Notebook on a nanobody against an actinobacterial transcriptional regulator

The target was a helix-turn-helix transcriptional regulator from an Actinomycetes bacterium, possibly one domain of a longer protein. Proteins of this family typically bind DNA to control genes. The structures and effects below were computed with a model; they are plausible, but no experiment has checked them.

Target sequence: MVQYSTTVDRAFAALADPTRRAVLERLGSGSATISELAEPFGMSLTGMKKHIRLLEEARLVTTEKVGRVRRCMLAPYAFKGISTWLQRLDRFAHVVEQTKGDR

Starting nanobody sequence, the first parent sequence: QVQLQESGGGLVQAGGSLRLSCAASRSISGVLLSNWYRQPPGMQRELVATIGIFGGTKYADSVKGRFTISRDRARNTVYLQMNSLKPEDTGVYYCNAVVFNDDTGVIYDYWGQGTQVTVSS

A model of the two together, with the target as the first chain:
């Protein structure tokens, strides 16, 4: 029987959304405000705040208020648990791509 | 230590094509982003294209529709296919990887040494 921690379940739920995946990729380039994250998607600040809350609850993002703005950044210590799963997904994708290429 | 090496640069006529390759010295787990930058003569380095860990791509407006970034995980290589080249595409092209180190939790940038692309009119 395979069981997952609540943290892993929340991470998978957070990663199921393409917008949240794109946000994580963007934060790989450095911290950003909610406004900076929302602009490329044509998204309201309220919509982006919801995504950031879900990413924060999943411990994939941390935020810090500086005056009136919320600055978002990747949560590096949370990546420790997630990196194993990302590496496994990379290995699976590699096998699938090679099989497709063998046609 | 991961080393990135660009290849595929050179001299090409306007309207021509080149494919740049960026090979990593070994397999890298946890690459969050792979980027191509370019530095035109006498100018600052600028982002050209990005491919993310989840497959998302982004392009500078100046290259959209002409350039395609792709990745071959089996070969540890990222590519930049450059079509319909213009003289303003001339510059040194650098690959860059943003990598998560799962032993330390730190995110590192790795850079290649660059490959020259010259597009003659």
């Amino acid at each position: 029987m395979v069981q997952y921690s609540t943290t892993v379940d929340r991470a998978f739920a957070a990663l199921a959304d393409p917008t949240r995946r794109a946000v994580l990729e963007r934060l790989g380039s450095g911290s950003a405000t909610i406004s900076e994250l929302a602009e490329p998607f044509g998204m309201s600040l309220t919509g982006m705040k919801k995504h950031i809350r879900l990413l924060e609850e999943a411990r994939l993002v941390t935020t810090e208020k500086v005056g009136r703005v919320r600055r978002c950044m990747l949560a590096p210590y949370a990546f420790k648990g997630i990196s194993t799963w990302l590496q496994r997904l990379d290995r699976f994708a590699h096998v699938v791509e090679q099989t497709k290429g063998d046609r | 230590q991961v080393q990135l090496q660009e290849s595929g640069g050179g001299l090409v006529q306007a309207g021509g094509s080149l494919r740049l390759s960026c090979a990593a010295s070994r397999s890298i787990s946890g690459v969050l982003l792979s980027n191509w930058y370019r530095q035109p003569p006498g100018m600052q380095r600028e982002l050209v294209a990005t491919i993310g860990i989840f497959g998302g791509t982004k392009y500078a407006d100046s290259v959209k529709g002409r350039f395609t970034i792709s990745r071959d995980r089996a070969r540890n290589t990222v590519y930049l296919q450059m079509n319909s080249l213009k003289p303003e595409d001339t510059g040194v092209y650098y690959c860059n990887a943003v990598v998560f180190n799962d032993d330390t939790g730190v995110i590192y940038d790795y850079w290649g040494q660059g490959t020259q692309v010259t597009v003659s009119s």

Residues were numbered sequentially along each chain, so antibody numbering schemes do not apply. The target site combined helix residues (Leu15, Arg21, Leu24, Glu25, Gly28, Ser29, Phe79, Leu86, Asp90) with a loop containing Pro76 and Tyr77. It was mostly hydrophobic, with charges at Arg21, Glu25 and Asp90. In the starting model, CDR1 and CDR2 of the nanobody covered the helices, CDR3 reached the loop and Phe79, and the framework residue Arg73 formed a salt bridge with target Asp90.

Mutant 1. The substitutions were L33F in CDR1, F54S in CDR2 and F100E in CDR3. Binder Leu33 had lain against target Glu25, Gly28 and Ser29. Phe54 had covered Leu15, Arg21, Leu24, Glu25 and Leu86, while its backbone hydrogen-bonded to Glu25. Phe100 had touched Pro76 and Phe79. Predicted affinity decreased sharply, and the parent sequence was kept. The model gave no reliable placement for the new side chains. A likely reason was that Ser54 and Glu100 put polarity and charge where hydrophobic bulk had met hydrophobic target residues.

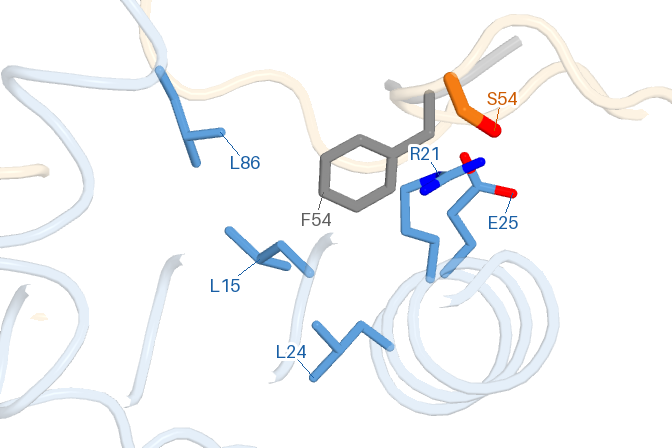
Close-up of F54S laid onto the parent pose, with the old side chain in gray, the new one in orange and target residues Leu15, Arg21, Leu24, Glu25 and Leu86 in blue. The close-ups each come from a single predicted structure, whose polar contacts are dashed; a bond that most other predictions lack is treated as absent in the text.

Mutant 2. L33E changed the CDR1 residue beside target Glu25, Gly28 and Ser29. In CDR3, D103E altered a residue that only grazed Lys80, and Y108E one without a lasting target contact. The mutant was a far poorer predicted binder, so the parent sequence stayed. No dependable interface was modelled. Glu33 probably suffered from charge repulsion near Glu25, though the three changes were not separated.

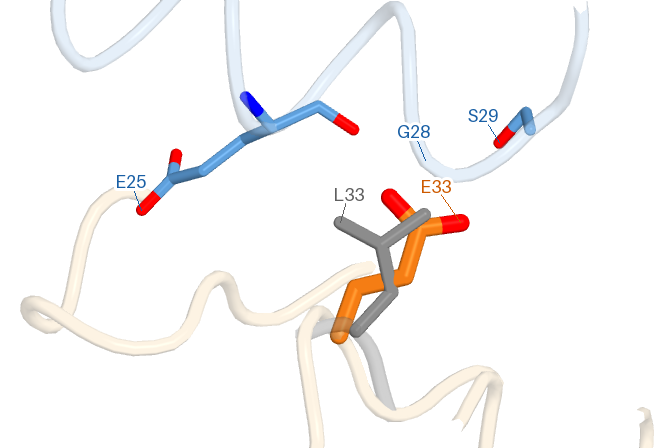
Close-up of L33E laid onto the parent pose, with target residues Glu25, Gly28 and Ser29.

Mutant 3. G52T and G56T added side chains at two CDR2 glycines that made only slight contact with target Glu25. F100Y added a hydroxyl to the CDR3 ring that lay against Pro76 and Phe79. Computed binding went down by a large margin, leaving the parent sequence unchanged. The new contacts could not be assigned with any trust. The added bulk of the threonines near Glu25 may have been poorly tolerated.

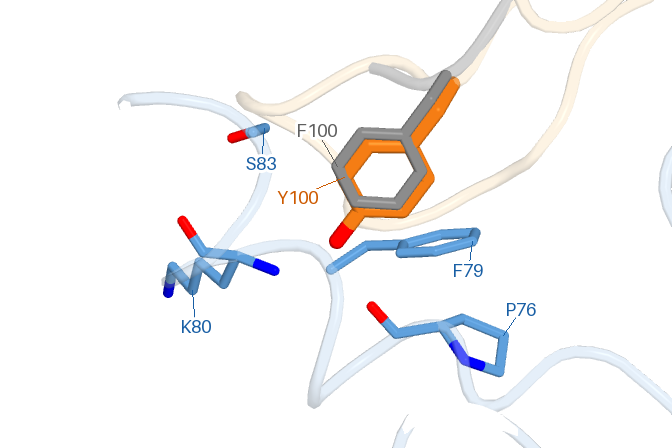
Close-up of F100Y laid onto the parent pose, with target residues Pro76, Phe79, Lys80 and Ser83.

Mutant 4. G30T changed a CDR1 residue with no stable target contact, G56S a CDR2 glycine that brushed Glu25, and D103M a CDR3 aspartate that brushed Lys80. Predicted affinity increased, and this mutant became the parent sequence. Thr30 now lay against target Phe79, Ser56 hydrogen-bonded to Glu25, and Met103 rested on Tyr77. These added contacts plausibly helped together; no one substitution could be credited.

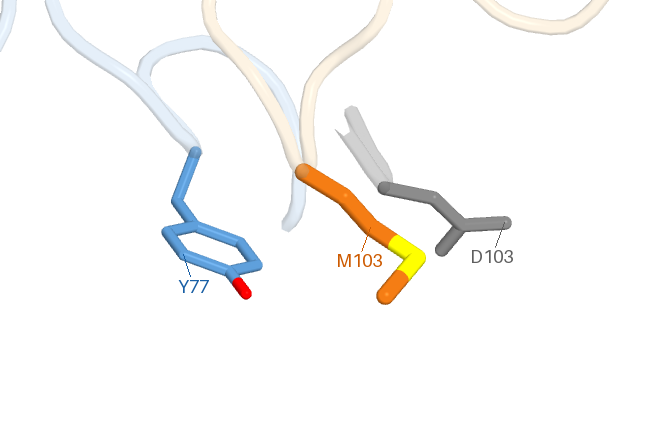
Close-up of D103M, the old binder laid onto the new pose, with target residue Tyr77.

Mutant 5. G52A and G55T added side chains at CDR2 glycines that lightly met target Glu25. D102E lengthened a CDR3 side chain that hydrogen-bonded to the backbone of Ala78 and Phe79; Asp102 also touched Tyr77 and Phe79 and shared a backbone-to-backbone hydrogen bond with Tyr77. The combination was computed to be strongly unfavorable, and the parent sequence stood. The new arrangement was too uncertain to describe. Since glutamate kept aspartate's charge, the old contacts alone did not explain the size of the drop.

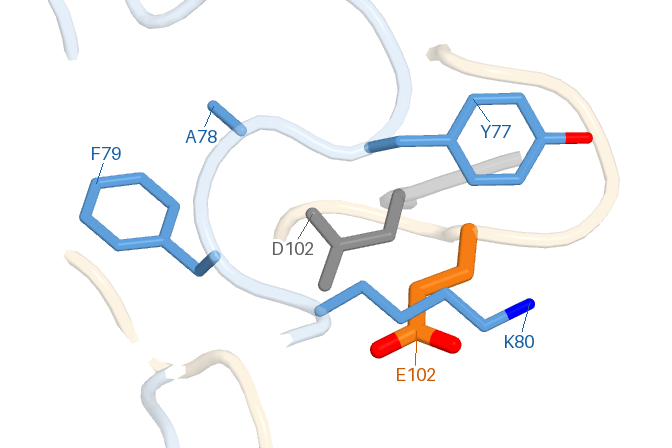
Close-up of D102E laid onto the parent pose, with target residues Tyr77, Ala78, Phe79 and Lys80.

Mutant 6. G52H placed a ring at the CDR2 glycine near target Glu25. T104L and G105N changed CDR3 residues that had no stable contact with the target. This was a much poorer predicted binder, and the parent sequence was retained. The model offered no trustworthy new contacts. Histidine's bulk near Glu25 was one possible cause, but the CDR3 changes could also have contributed.

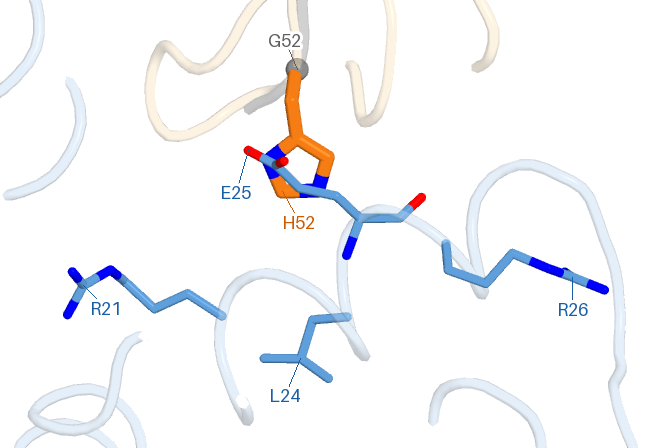
Close-up of G52H laid onto the parent pose, with target residues Arg21, Leu24, Glu25 and Arg26.

Mutant 7. T30M replaced the CDR1 threonine resting on target Phe79, S56Y the CDR2 serine hydrogen-bonded to Glu25, and F100W the CDR3 phenylalanine now lying against Leu74 and Phe79. Predicted affinity fell heavily, so the parent sequence remained. The interface was no longer resolved with confidence. All three new side chains were larger, and the site may not have accommodated that added volume.

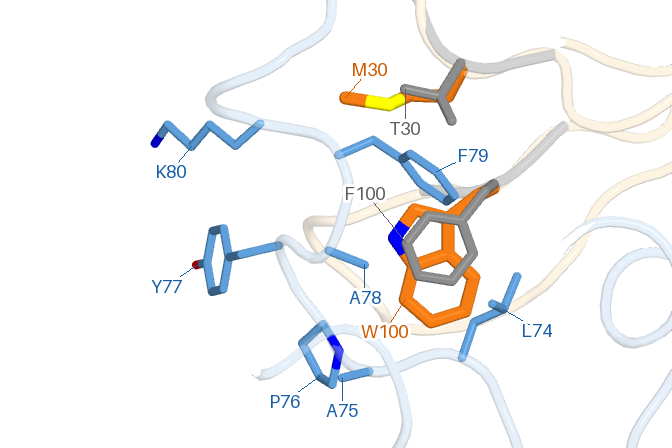
Close-up of F100W and T30M laid onto the parent pose, with target residues Leu74, Ala75, Pro76, Tyr77, Ala78, Phe79 and Lys80.

Mutant 8. F54S changed the CDR2 residue covering target Leu15, Arg21, Leu24, Glu25, Phe79 and Leu86. In CDR3, V98A trimmed a residue that grazed Gly28, and F100Y altered the ring against Leu74 and Phe79. Computed binding dropped a long way, and the parent sequence carried on. No settled set of contacts replaced the old one. Ser54 was probably too small and polar to replace phenylalanine's hydrophobic cover.

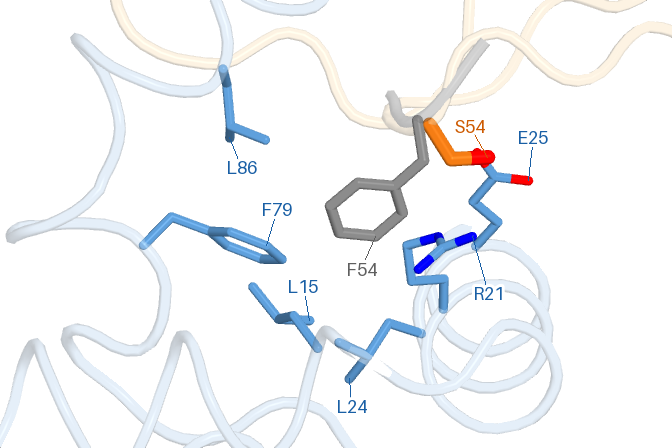
Close-up of F54S laid onto the parent pose, with target residues Leu15, Arg21, Leu24, Glu25, Phe79 and Leu86.

Mutant 9. L33I reshaped the CDR1 side chain that now lay against target Glu25. D102E again lengthened the CDR3 residue linked to the backbone of Tyr77, Ala78 and Phe79. The pair was computed to be highly unfavorable, and the parent sequence was not replaced. Its binding arrangement remained undefined. Both substitutions preserved the general chemistry, so the old contacts did not account for so large a loss.

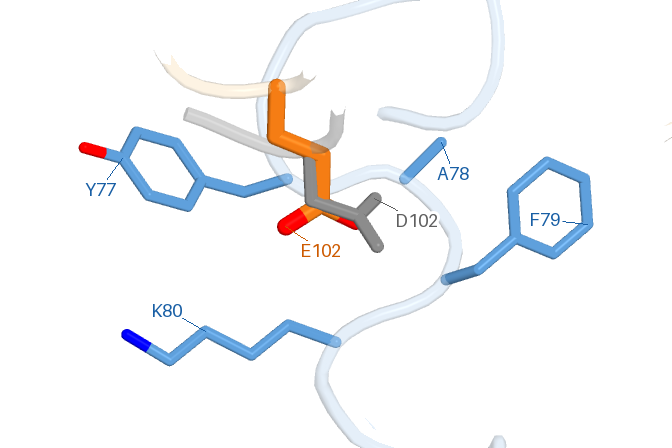
Close-up of D102E laid onto the parent pose, with target residues Tyr77, Ala78, Phe79 and Lys80.

Mutant 10. F54Y added a hydroxyl to the CDR2 ring over target Leu15, Leu24 and Leu86. In CDR3, D102N removed the charge from the residue bonded to the backbone of Ala78 and Phe79, and T104L changed a position without a lasting target contact. The result was a far poorer predicted binder; the parent sequence held. The modelled complex was too uncertain to assign contacts. Tyrosine's polar hydroxyl may have sat badly among the leucines, but its effect was not isolated.

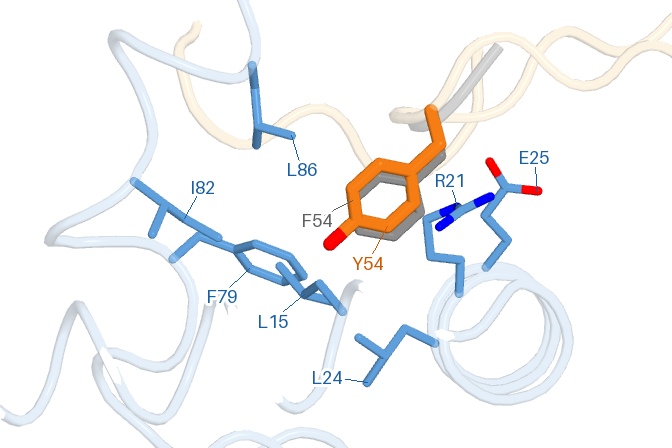
Close-up of F54Y laid onto the parent pose, with target residues Leu15, Arg21, Leu24, Glu25, Phe79, Ile82 and Leu86.

Mutant 11. L33I was tried with I107G. Leu33 in CDR1 lay against target Glu25, and Ile107 in CDR3 lay against Gly28. Computed binding went up, and the mutant became the parent sequence. Ile33 now touched Ser29, while Gly107 held no stable contact. Asp102 also lost its side-chain hydrogen bonds to the backbone of Ala78 and Phe79, and its contact with the Phe79 side chain. The contact changes did not explain the gain, since more were lost than made.

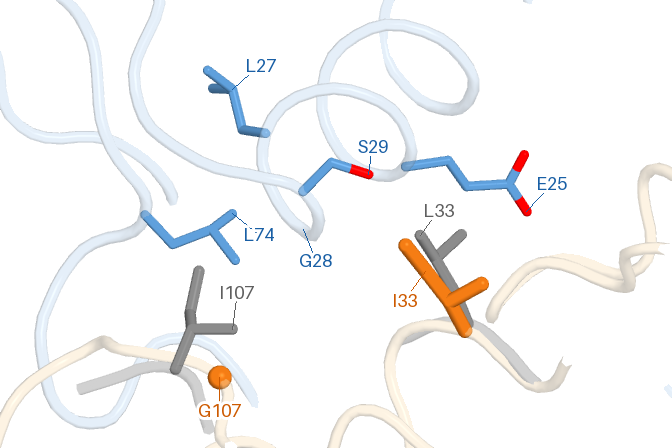
Close-up of L33I and I107G, with target residues Glu25, Leu27, Gly28, Ser29 and Leu74.

Mutant 12. G52A added a methyl group at the CDR2 glycine near target Glu25. D102E extended the CDR3 residue that still touched Tyr77 and shared a backbone-to-backbone hydrogen bond with it. Predicted affinity decreased greatly, and the parent sequence was kept. The new side chains had no reliable modelled positions. Both changes were modest, and the contacts gave no clear reason for the loss.

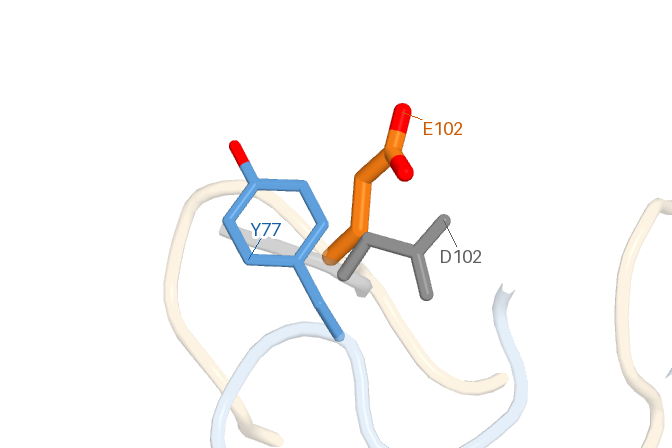
Close-up of D102E laid onto the parent pose, with target residue Tyr77.

Mutant 13. G52A and D102E were repeated with V106E, which put a charge at a CDR3 position without a stable target contact. Residue 52 had brushed target Glu25, and residue 102 had met Tyr77. The trio was a far poorer predicted binder, so the parent sequence persisted. Its interface was again poorly defined. Adding Glu106 did not rescue the pair, and the contacts did not show why.

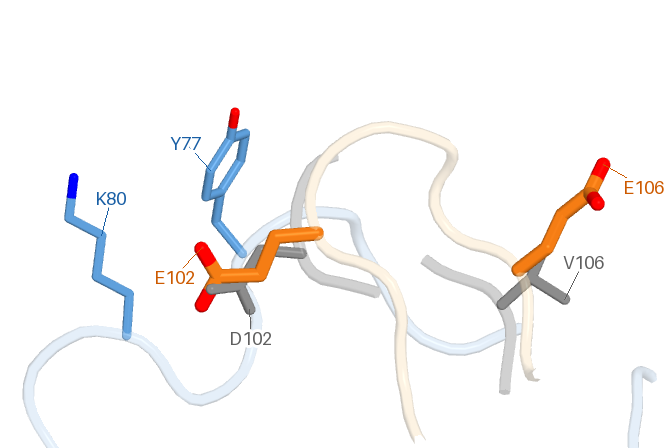
Close-up of D102E and V106E laid onto the parent pose, with target residues Tyr77 and Lys80.

Mutant 14. I33L altered the CDR1 residue touching target Ser29. I53P changed a CDR2 residue that lay against Glu25, Phe79 and Leu86 and whose backbone hydrogen-bonded to Glu25. F100D replaced the CDR3 ring against Leu74 and Phe79. Computed binding went down severely, and the parent sequence was unchanged. No firm contacts were modelled. Asp100 likely placed an unfavorable charge beside hydrophobic Leu74 and Phe79.

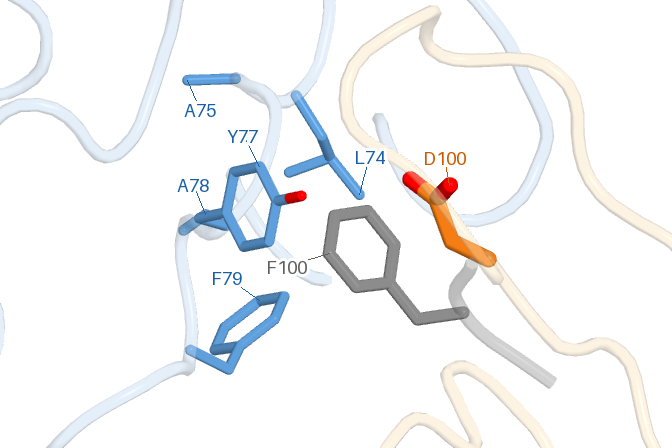
Close-up of F100D laid onto the parent pose, with target residues Leu74, Ala75, Tyr77, Ala78 and Phe79.

Mutant 15. I33M changed the CDR1 residue beside target Ser29. In CDR2, F54V shortened the residue covering Leu15, Arg21, Leu24, Glu25 and Leu86, and G55Q added a long side chain where the glycine backbone hydrogen-bonded to Glu25. The mutant was computed to be very unfavorable, and the parent sequence stayed in place. The model could not fix a new interface. Valine was hydrophobic but smaller than phenylalanine, so it probably covered less of the site.

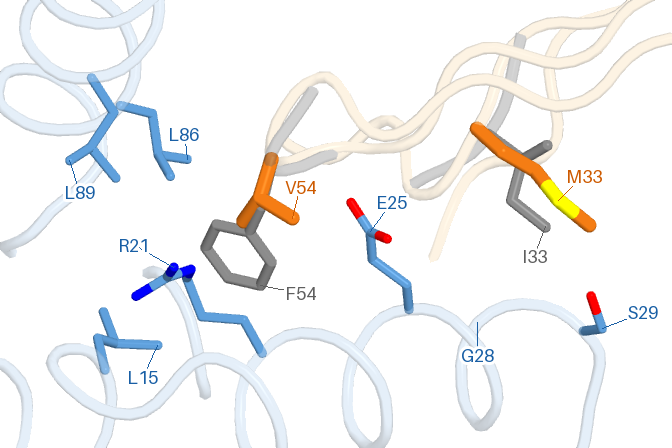
Close-up of F54V and I33M laid onto the parent pose, with target residues Leu15, Arg21, Glu25, Gly28, Ser29, Leu86 and Leu89.

Mutant 16. G52A and D102E were combined with Y108E, a CDR3 change at a position without a lasting target contact. Gly52 had grazed target Glu25, and Asp102 had met Tyr77. Predicted affinity increased, and this mutant became the parent sequence. Ala52 now lay against Glu25. Glu102 kept its backbone bond to Tyr77, touched Tyr77, Phe79 and Lys80, and its side chain hydrogen-bonded to the backbone of Ala78 and Lys80. Met103 touched Tyr77, while Ile53 lost its contacts with Glu25. Only Y108E distinguished this mutant from mutant 12, so it turned the pair's outcome around; because Glu108 had no stable target contact, its influence was probably indirect.

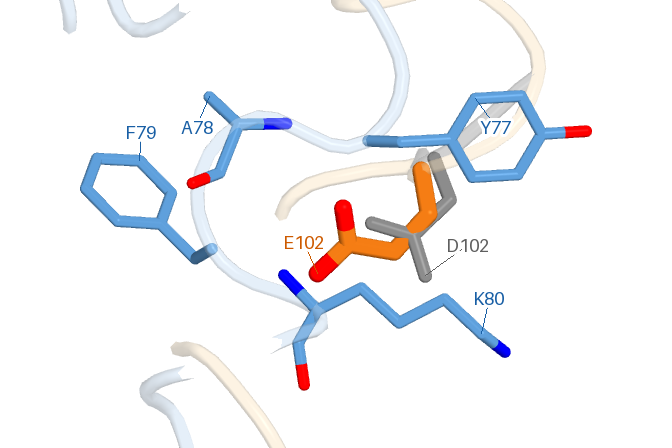
Close-up of D102E, with target residues Tyr77, Ala78, Phe79 and Lys80.

Mutant 17. T30I and L32M altered CDR1, and F100L altered CDR3. Thr30 had rested on target Phe79, Leu32 on Gly28, Leu74 and Phe79, and Phe100 on Leu74, Ala78 and Phe79. This was a much poorer predicted binder, and the parent sequence remained. Many contacts survived, but Leu100 no longer reached Ala78. Elsewhere, Ile33 lost Ser29, the Gly55 backbone lost its bond to Glu25, and Glu102 lost one to the Ala78 backbone. Losing the aromatic ring at 100 may have contributed, but the contacts only partly explained so large a drop.

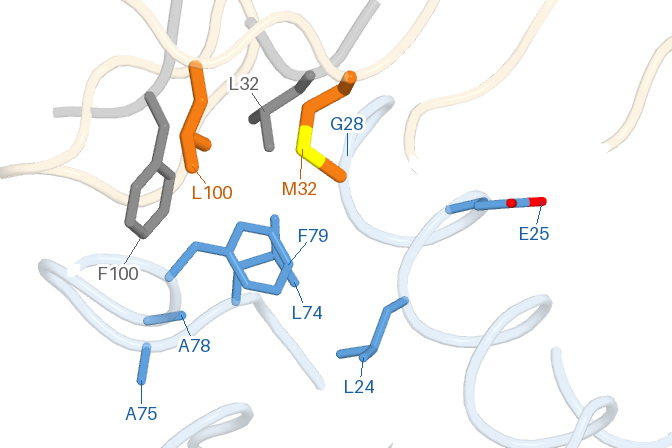
Close-up of L32M and F100L, with target residues Leu24, Glu25, Gly28, Leu74, Ala75, Ala78 and Phe79.

Mutant 18. L32P changed the CDR1 residue touching target Gly28, Leu74 and Phe79, and I33L its neighbor touching Ser29. E102D shortened the CDR3 side chain that met Tyr77, Phe79 and Lys80 and hydrogen-bonded to the backbone of Ala78 and Lys80. Predicted affinity dropped drastically, and the parent sequence was retained. No dependable contacts emerged. Asp102 kept the charge but was shorter, which may have cost it some of glutamate's reach; Pro32 could equally have been responsible.

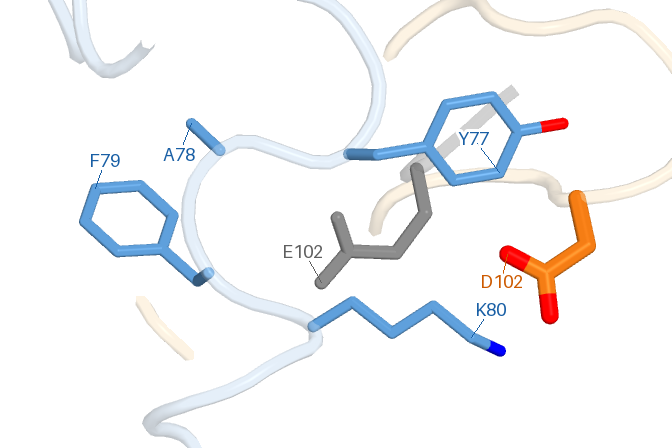
Close-up of E102D laid onto the parent pose, with target residues Tyr77, Ala78, Phe79 and Lys80.

Mutant 16 was therefore the best design overall, and its predicted affinity was far higher than that of the starting nanobody.

Final nanobody sequence: QVQLQESGGGLVQAGGSLRLSCAASRSISTVLISNWYRQPPGMQRELVATIAIFGSTKYADSVKGRFTISRDRARNTVYLQMNSLKPEDTGVYYCNAVVFNEMTGVGEDYWGQGTQVTVSS

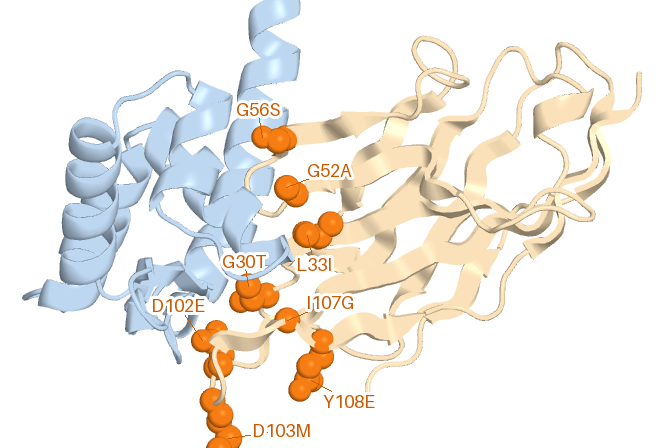
The whole final complex, with the target in pale blue, the binder in pale orange and the side chains that differ from the start as orange spheres.

What this target wanted from a binder, as far as the predictions go, was hydrophobic cover flanked by a few polar contacts. They favored phenylalanine at 54, over Leu15, Leu24 and Leu86: serine, tyrosine and valine all appeared in mutants that fared far worse. They also favored phenylalanine at 100, against Leu74, Ala78 and Phe79, where acids, tyrosine, tryptophan and leucine shared that fate. Every one of these changes had companions, so neither position was tested alone.

Around Glu25, small residues were favored: alanine at 52, an unchanged glycine at 55 and serine at 56. Larger side chains there appeared only in losing combinations. An acid at 33, close to Glu25, is best avoided. Isoleucine at 33 was carried forward, though leucine had also served in earlier parent sequences. Threonine at 30, leucine at 32 and isoleucine at 53 completed the hydrophobic contacts, and proline at 32 or 53 appeared only in poor combinations.

On the loop side, methionine at 103 suited Tyr77. Glutamate at 102 suited the stretch from Tyr77 to Lys80, but its success depended on context: with alanine at 52 it was favorable only once Glu108 was present. Residues away from the interface therefore deserve testing alongside those within it. Arg71 and Arg73 formed modelled salt bridges with Asp90; neither was varied, so keeping both is a cautious choice, not a tested rule.